Scientist: The target is a type II toxin-antitoxin system PemK/MazF family toxin: MNKGEVWFVEFPLEEDESKSINRPVIVLDENILGVLSVKITKHKARKEDPYDIPIIYWEEASLRLASTARVSKVTLLTKDSFIFKIGNLHPDDLSRIEDMYRKFLKDNGAI

The starting antibody Fv, numbered sequentially along each chain, is: VH: EVKLVESGGDLVKPGGSLKLSCAASGFTVEDYGMSWVRQTPDKRLEWVATIYQEPGYIYYPDSVKGRFTISRDNAKNTLYLQIDSLKSEDTAIYFCARNEYPRAMEYWGQGTSVTVSS VL: DIVMTQSPATLSVTPGDRVSLSCRASQTLEDLLHWYQQKSHESPRLLIKFATELVSGIPSRFSGSGSGSDFTLSINSVEPEDVGVYYCQNSARVVSTFGGGTKLEIK

Structure prediction before any mutation:
Amino acid sequence: MNKGEVWFVEFPLEEDESKSINRPVIVLDENILGVLSVKITKHKARKEDPYDIPIIYWEEASLRLASTARVSKVTLLTKDSFIFKIGNLHPDDLSRIEDMYRKFLKDNGAI
Amino acid sequence: EVKLVESGGDLVKPGGSLKLSCAASGFTVEDYGMSWVRQTPDKRLEWVATIYQEPGYIYYPDSVKGRFTISRDNAKNTLYLQIDSLKSEDTAIYFCARNEYPRAMEYWGQGTSVTVSS
Amino acid sequence: DIVMTQSPATLSVTPGDRVSLSCRASQTLEDLLHWYQQKSHESPRLLIKFATELVSGIPSRFSGSGSGSDFTLSINSVEPEDVGVYYCQNSARVVSTFGGGTKLEIK
Repeated sequence: MNKGEVWFVEFPLEEDESKSINRPVIVLDENILGVLSVKITKHKARKEDPYDIPIIYWEEASLRLASTARVSKVTLLTKDSFIFKIGNLHPDDLSRIEDMYRKFLKDNGAI
Repeated sequence: EVKLVESGGDLVKPGGSLKLSCAASGFTVEDYGMSWVRQTPDKRLEWVATIYQEPGYIYYPDSVKGRFTISRDNAKNTLYLQIDSLKSEDTAIYFCARNEYPRAMEYWGQGTSVTVSS
Repeated sequence: DIVMTQSPATLSVTPGDRVSLSCRASQTLEDLLHWYQQKSHESPRLLIKFATELVSGIPSRFSGSGSGSDFTLSINSVEPEDVGVYYCQNSARVVSTFGGGTKLEIK
């Protein structure tokens, strides 16, 4: 997996991490521990989550619907979770999401 | 026009083997997820295999894992299902289907009949 | 595996009736639920995708509703050609499962 790729994956459920549901993600990084991934949802960006980023060029990325990247839901996934590649994120959308990820890390004391 | 045509169904004895084919036209088979679904005599539908587009990951349910092998020949635009160690429970009509993202099956073939009987 | 439960098993109706077919999943599917019709001696036919999206060419008397784990297929005025078996399918996991079907028949 490469940064900026959009994949369909088995993603853990918040209420029960032993269960999963198929959904699209954005790949931010791959290392020996896994694949750093940002959750994509069809729901609109929420006011109460400042880390939700609308994906402007969702059609160019081959997503089914206008979609939102939930940067606060970044997850380290194993390679076994990855099912197939959907497409590539437009560079402008990737840039906004990476900037928000850096902000998320700063806001939460991780950098 | 998308079209899928299965063939290769037959009457076989338990423990035998069979290779089913699905000839595709109107699209390139390697660009889509492709599935096999069977319908048993009680009319239940059971998914039995999927091969995805690049990088080509393959999945089976536990009920057929180790006995069934899905493959495709991109040059012939054809999907295959190799069925080994056949059991009476494998008696069914076998359909191939093209997956609509993320896995609705919009296009189905007519099916090919497999009967496992002594 | 996600268990899909359809009810009723059989539904006998008069043409013109409004009917609803139920599909329940053992975990949330969100909207990753699809409906199929199978007429006698035919292949399954996709009617509704993603719980609510009517497939192009399917009559508008068909509709789907629900999300999460409870889903309904509705036919607002049944016609004689609607006789057949209706299946729901989950695509929420790699292992895809179908419900047992609801047989629709005319009295």

Colleague: All the structures here are predicted, and every effect on binding is computed from them rather than measured.

Scientist: What does light V94R do?

Colleague: Predicted binding is reduced. Light Val94, in CDR-L3, rests against target Glu10 and Ile83, and its backbone hydrogen-bonds to Glu10. Arginine might seem a natural partner for that glutamate, but the mutant has no reliable placement on the target. The long, charged side chain may fit poorly beside Ile83.

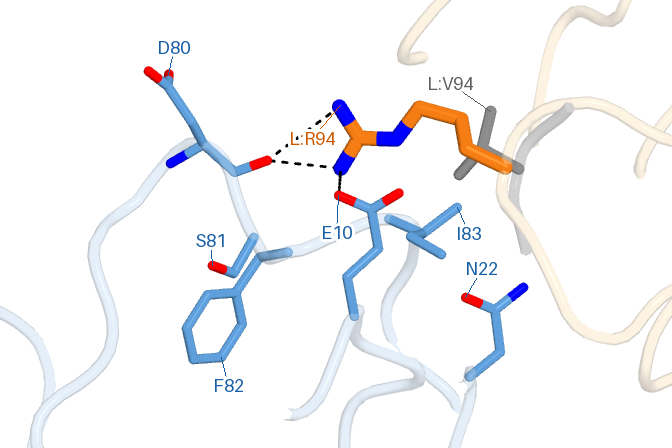
Light V94R near target Glu10 and Ile83, with the old side chain gray, the new one orange and target residues blue. Here and below, any dashes link polar atoms that lie close in one sampled model; the text goes by what most predictions agree on, which may be fewer bonds.

Scientist: And heavy Y101W, in CDR-H3?

Colleague: Computed binding stays about level. The tyrosine lies against target Phe8, Arg64, Phe84 and Ile86. Tryptophan keeps all but Phe8, while heavy Arg103 gains a hydrogen bond to target Asn22. The larger ring brings no apparent advantage, so the starting design remains the reference.

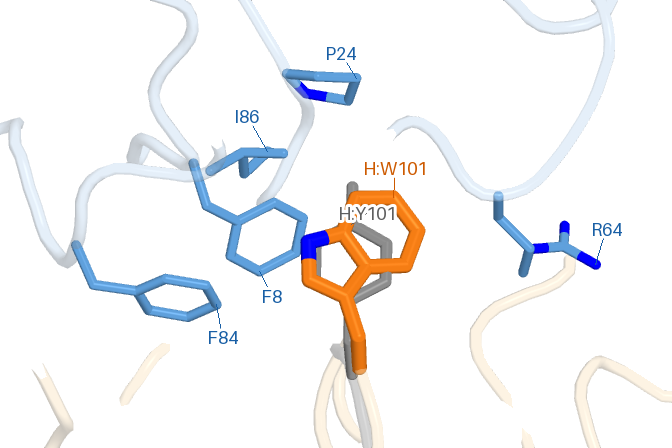
Heavy Y101W among target Phe8, Arg64, Phe84 and Ile86.

Scientist: What about heavy Y59D?

Colleague: That is a large predicted loss. Heavy Tyr59, in CDR-H2, covers target Ile83, and with aspartate the complex cannot be modelled with confidence. A short, charged group is probably a poor substitute for a ring against this hydrophobic side chain.

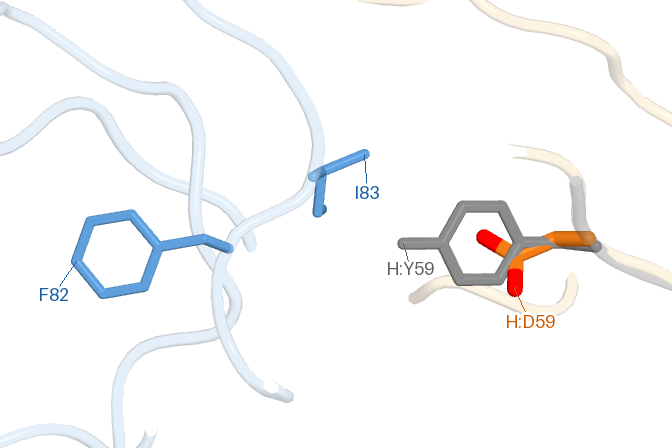
Heavy Y59D, laid onto the earlier design's pose, beside target Phe82 and Ile83.

Scientist: How does light D31T fare?

Colleague: It is strongly disfavored by the calculation. Light Asp31, in CDR-L1, forms salt bridges with target Lys42 and Arg64. Threonine is neutral, and no dependable binding arrangement emerges, which suggests that this basic patch needs a negative partner.

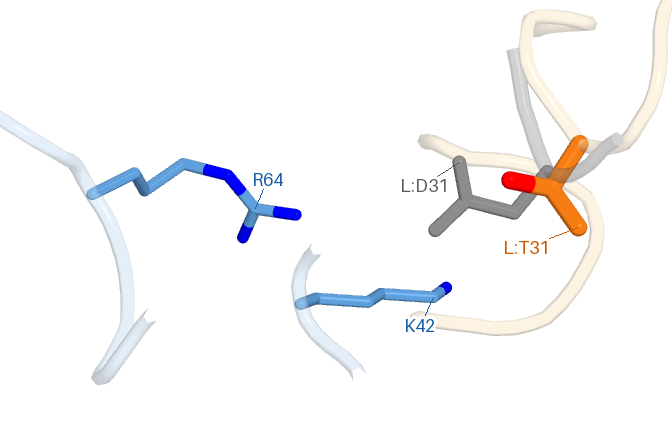
Light D31T with target Lys42 and Arg64.

Scientist: Suppose heavy Y52M is combined with light D31Y.

Colleague: Computed binding goes down sharply, and the mutant's position is uncertain. The heavy swap removes a CDR-H2 ring from target Ile83 and Phe84, while the light swap again removes the charge facing Lys42 and Arg64. That lost charge could be enough, given D31T, so the methionine cannot be judged separately.

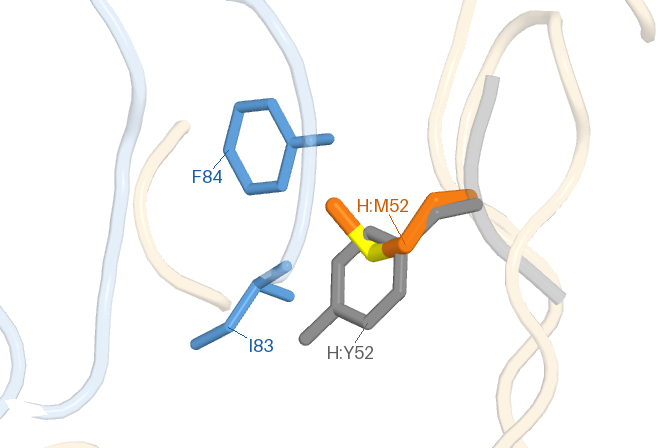
Heavy Y52M, laid onto the earlier design's pose, beside target Ile83 and Phe84.

Scientist: What happens with light V94H?

Colleague: Predicted binding is reduced. Where valine sits against target Glu10 and Ile83, histidine leaves no trustworthy arrangement to inspect. Like arginine, it is larger and more polar than valine, and either property could be responsible. The reference is still the starting design.

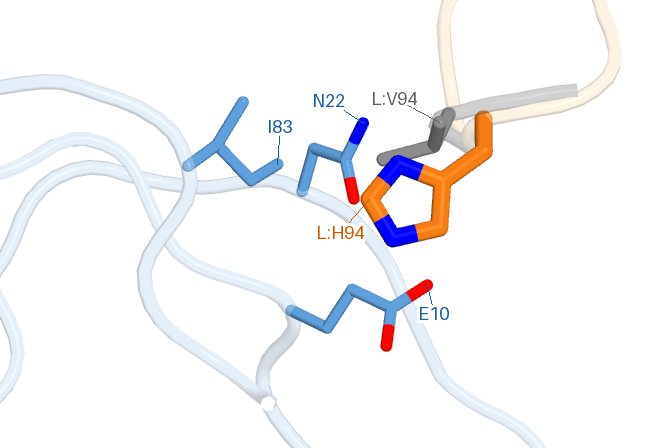
Light V94H near target Glu10, Asn22 and Ile83.

Scientist: And light L32Q together with light S91T?

Colleague: Predicted binding is improved, and this mutant becomes the reference. In CDR-L1, Leu32 only leans on target Asn22, whereas glutamine keeps that contact and hydrogen-bonds to the Asn22 backbone. In CDR-L3, Ser91 hardly reaches Asn22, but Thr91 bonds to it through its own backbone.

Elsewhere, heavy Tyr57 gains contact with target Trp7, and heavy Tyr101 loses Phe8. Better hydrogen bonding around Asn22 plausibly explains the result, though neither swap can be credited alone.

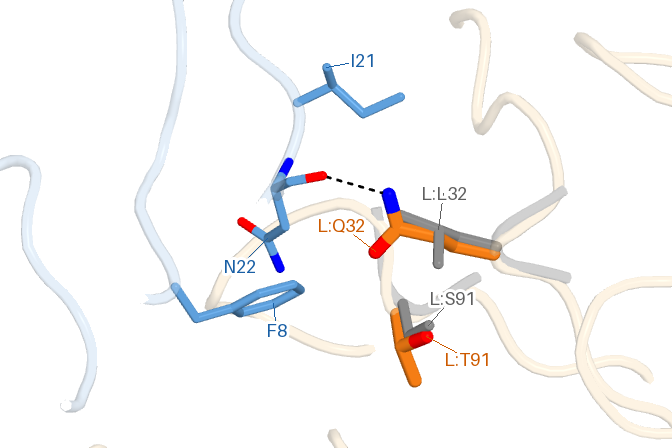
Light L32Q and light S91T around target Phe8, Ile21 and Asn22.

Scientist: What does heavy R103Q do on that background?

Colleague: It is favored by the calculation and carried forward. Heavy Arg103, in CDR-H3, only grazes target Asn22, while glutamine hydrogen-bonds to it. A neutral amide can both donate and accept hydrogen bonds, which may suit asparagine. Heavy Gln53 also settles against target Phe84, and heavy Glu54 gains a backbone-to-backbone bond with Lys85, so the benefit may not be purely local.

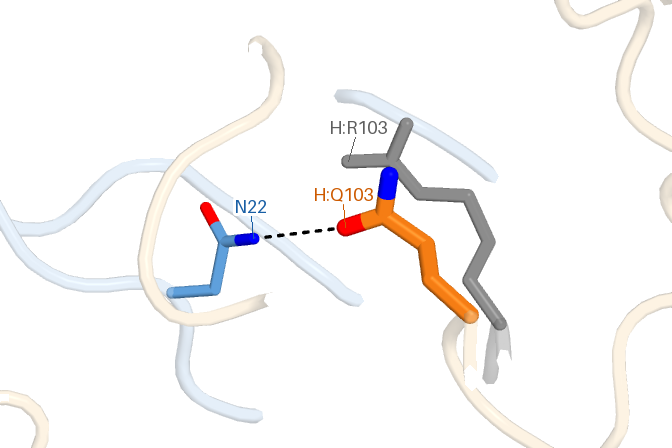
Heavy R103Q beside target Asn22.

Scientist: What about heavy Y57R, in CDR-H2?

Colleague: Computed binding goes up, making this the new reference. Tyrosine lies against target Phe82 and Ile83. Arginine keeps the Ile83 contact, touches Asp80 and hydrogen-bonds to the backbone of Lys79 and Phe82. Its long reach and hydrogen-bond donors seem well matched to backbone carbonyls near this short helix.

Light Gln27 also picks up target Leu13. The predicted gain comes despite heavy Glu54 losing its Lys85 bond, and light Arg93 losing its salt bridge to target Glu10 and its hydrogen bond to Ser20.

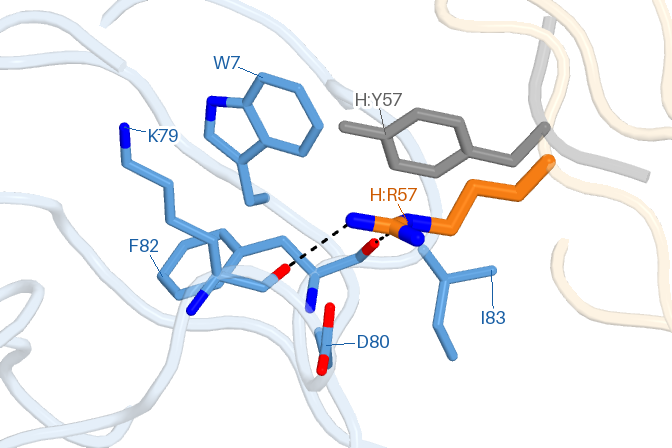
Heavy Y57R with target Lys79, Asp80, Phe82 and Ile83.

Scientist: How does light V94Q compare with that reference?

Colleague: It gives a predicted loss. Glutamine hydrogen-bonds to target Glu10 but gives up valine's contact with Ile83, and light Gln27 loses Leu13. Taken with arginine and histidine, this suggests that a compact nonpolar side chain is worth more here than a polar partner for Glu10.

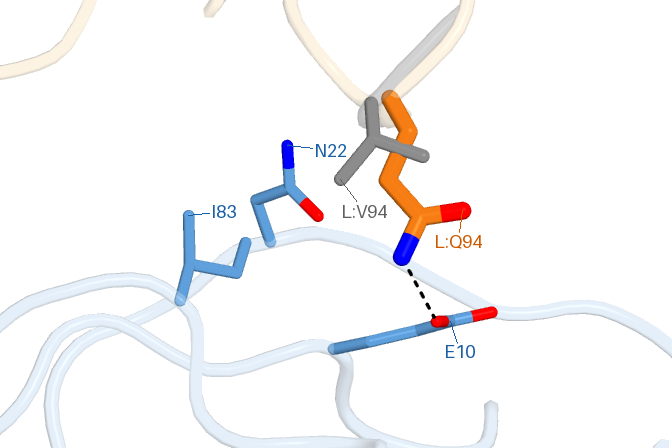
Light V94Q near target Glu10, Asn22 and Ile83.

Scientist: And heavy R57F?

Colleague: The calculation disfavors it. Phenylalanine rests on target Trp7 and Ile83 but cannot make arginine's hydrogen bonds to the Lys79 and Phe82 backbone. Heavy Tyr59 now bonds to the Phe82 backbone, and light Arg93 recovers its links to target Glu10 and Ser20, yet these apparently don't compensate. Arginine stays, outperforming both aromatic residues.

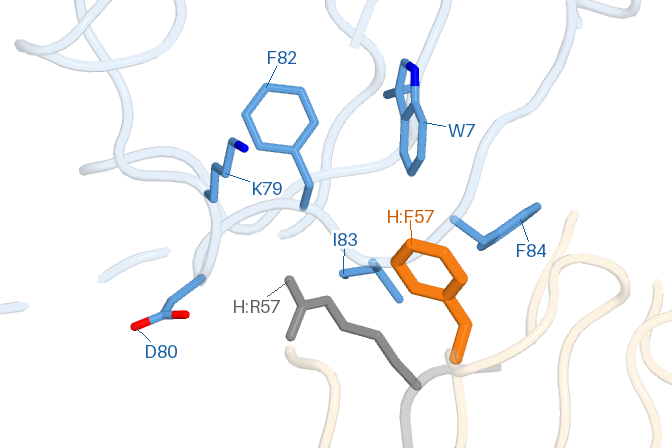
Heavy R57F among target Trp7, Lys79, Phe82 and Ile83.

Scientist: What comes of heavy P102I, in CDR-H3?

Colleague: Predicted binding is essentially unchanged. Proline touches target Phe8, and isoleucine extends to Asn22 and Phe84 as well. However, neighboring heavy Tyr101 loses Phe84 and Ile86, and light Gln27 loses target Lys19. The packing seems merely redistributed, and the reference keeps proline.

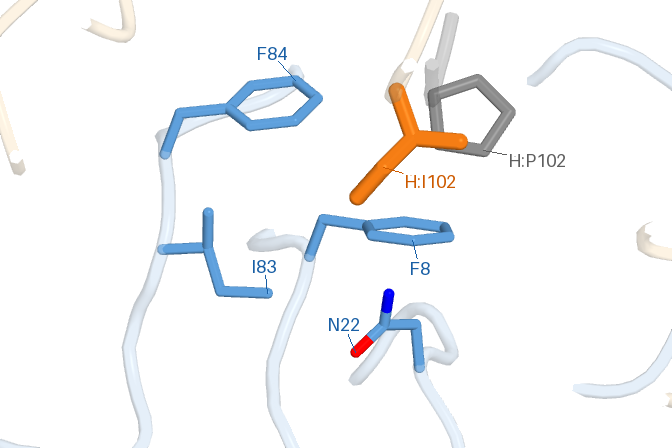
Heavy P102I with target Phe8, Asn22 and Phe84.

Scientist: Suppose heavy Q53F is paired with light E53Q.

Colleague: Computed binding goes down. In CDR-H2, phenylalanine contacts target Phe84 as glutamine does, and heavy Arg57 gains contact with Phe82. In CDR-L2, light Glu53 has a salt bridge with target Arg64, which the neutral glutamine scarcely reaches. The missing charge is a likely cause, although the pair doesn't isolate it. Neither swap is kept.

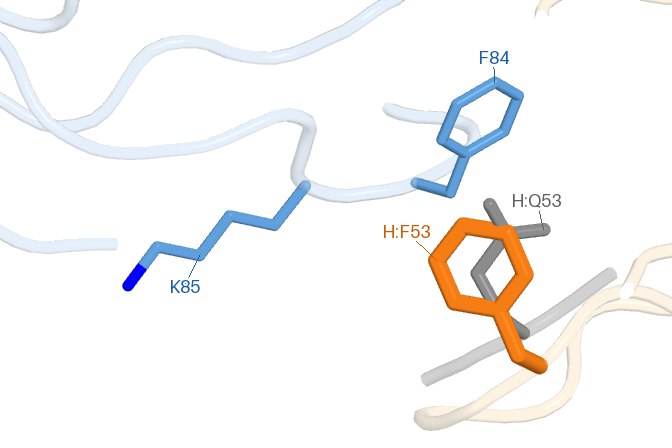
Heavy Q53F beside target Phe84 and Lys85.

Scientist: What does light T91Q do?

Colleague: There is no clear predicted gain or loss. Threonine's backbone bond to target Asn22 disappears, leaving glutamine only marginally in contact. Light Arg93 also loses its backbone bond to Asn22, and heavy Tyr59 loses Ile83. The contacts don't explain why this costs so little. Threonine stays, though it doesn't look essential.

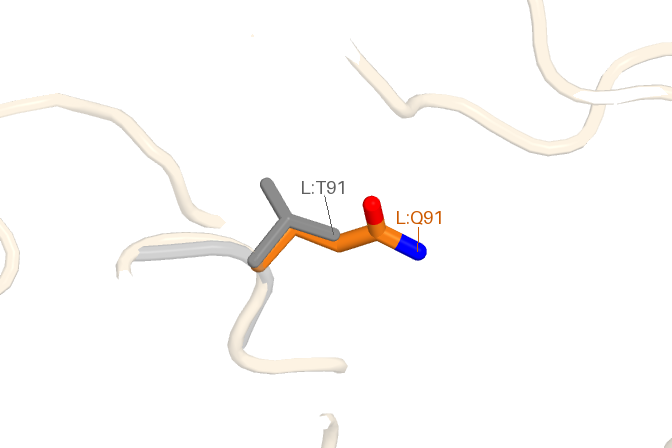
Light T91Q, with no target residue close enough to be drawn.

Scientist: And heavy Y101F?

Colleague: Computed binding holds roughly steady, and so the reference stands. Without the hydroxyl, the ring still meets target Arg64 and Ile86, though no longer Phe84. Since tryptophan is tolerated too, the position seems to accept various aromatic rings.

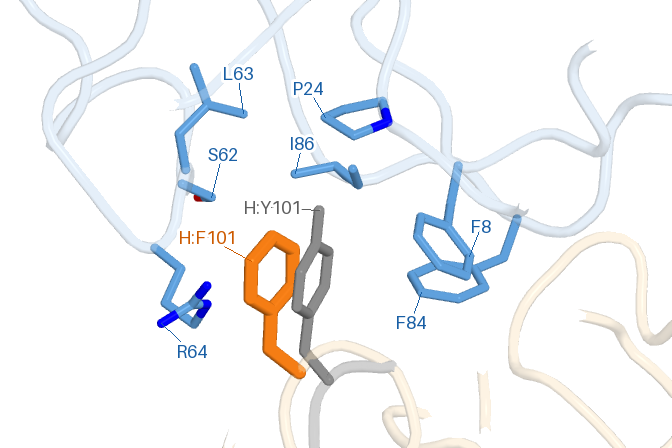
Heavy Y101F among target Arg64, Phe84 and Ile86.

Scientist: How about light F50Y, in CDR-L2?

Colleague: Predicted binding is about the same. Both rings lie against target Arg64, a common pairing between arginine and aromatic side chains. The added hydroxyl makes no evident new bond, and phenylalanine is retained.

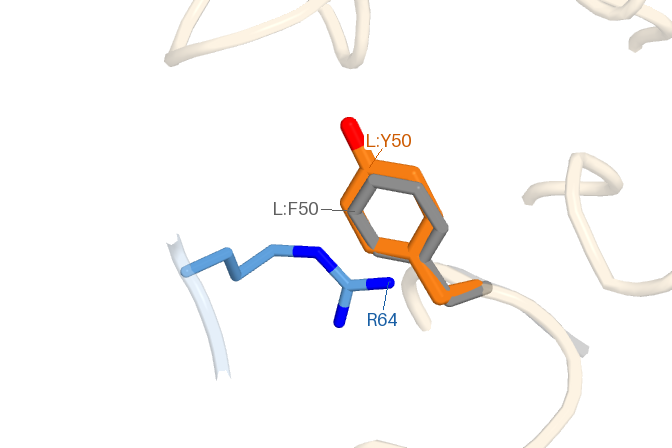
Light F50Y against target Arg64.

Scientist: Which design comes out best overall?

Colleague: The reference carrying light L32Q and S91T with heavy R103Q and Y57R. Its predicted binding is far better than the starting design's, and its interface is modelled with confidence. Its sequence is: VH: EVKLVESGGDLVKPGGSLKLSCAASGFTVEDYGMSWVRQTPDKRLEWVATIYQEPGRIYYPDSVKGRFTISRDNAKNTLYLQIDSLKSEDTAIYFCARNEYPQAMEYWGQGTSVTVSS VL: DIVMTQSPATLSVTPGDRVSLSCRASQTLEDQLHWYQQKSHESPRLLIKFATELVSGIPSRFSGSGSGSDFTLSINSVEPEDVGVYYCQNTARVVSTFGGGTKLEIK

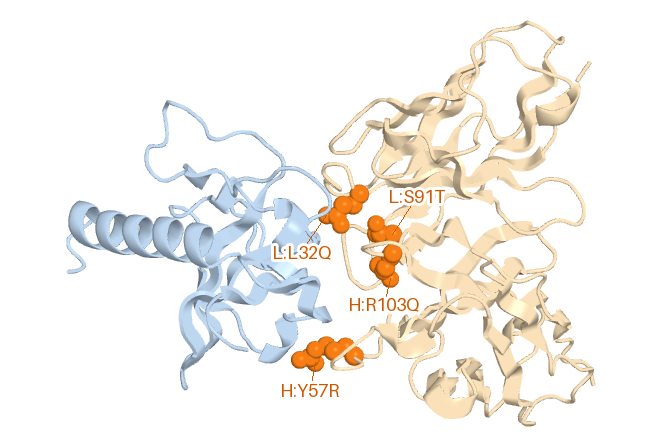
The whole final complex, with the target pale blue, the binder pale orange and side chains that differ from the start as orange spheres.

Scientist: So what does this target want from a binder?

Colleague: The predictions favor nonpolar cover for target Ile83 and Phe84, supplied by heavy Tyr52, Tyr59 and an aromatic ring at heavy 101, with compact light Val94 also against Ile83. Beside that patch, they prefer heavy Arg57 reaching the backbone of target Lys79 and Phe82. They also favor acids facing the basic patch, above all light Asp31 at target Lys42 and Arg64, and probably light Glu53 at Arg64.

Around target Asn22, they favor neutral polar residues: light Gln32 with Thr91 as a pair, and heavy Gln103, although its hydrogen bond is not evident in the final model.

They argue against neutralizing light Asp31, putting aspartate at heavy 59, placing larger polar side chains at light 94, or returning to a ring at heavy 57. Exchanging rings at heavy 101 or light 50, or placing isoleucine at heavy 102, offers little predicted benefit.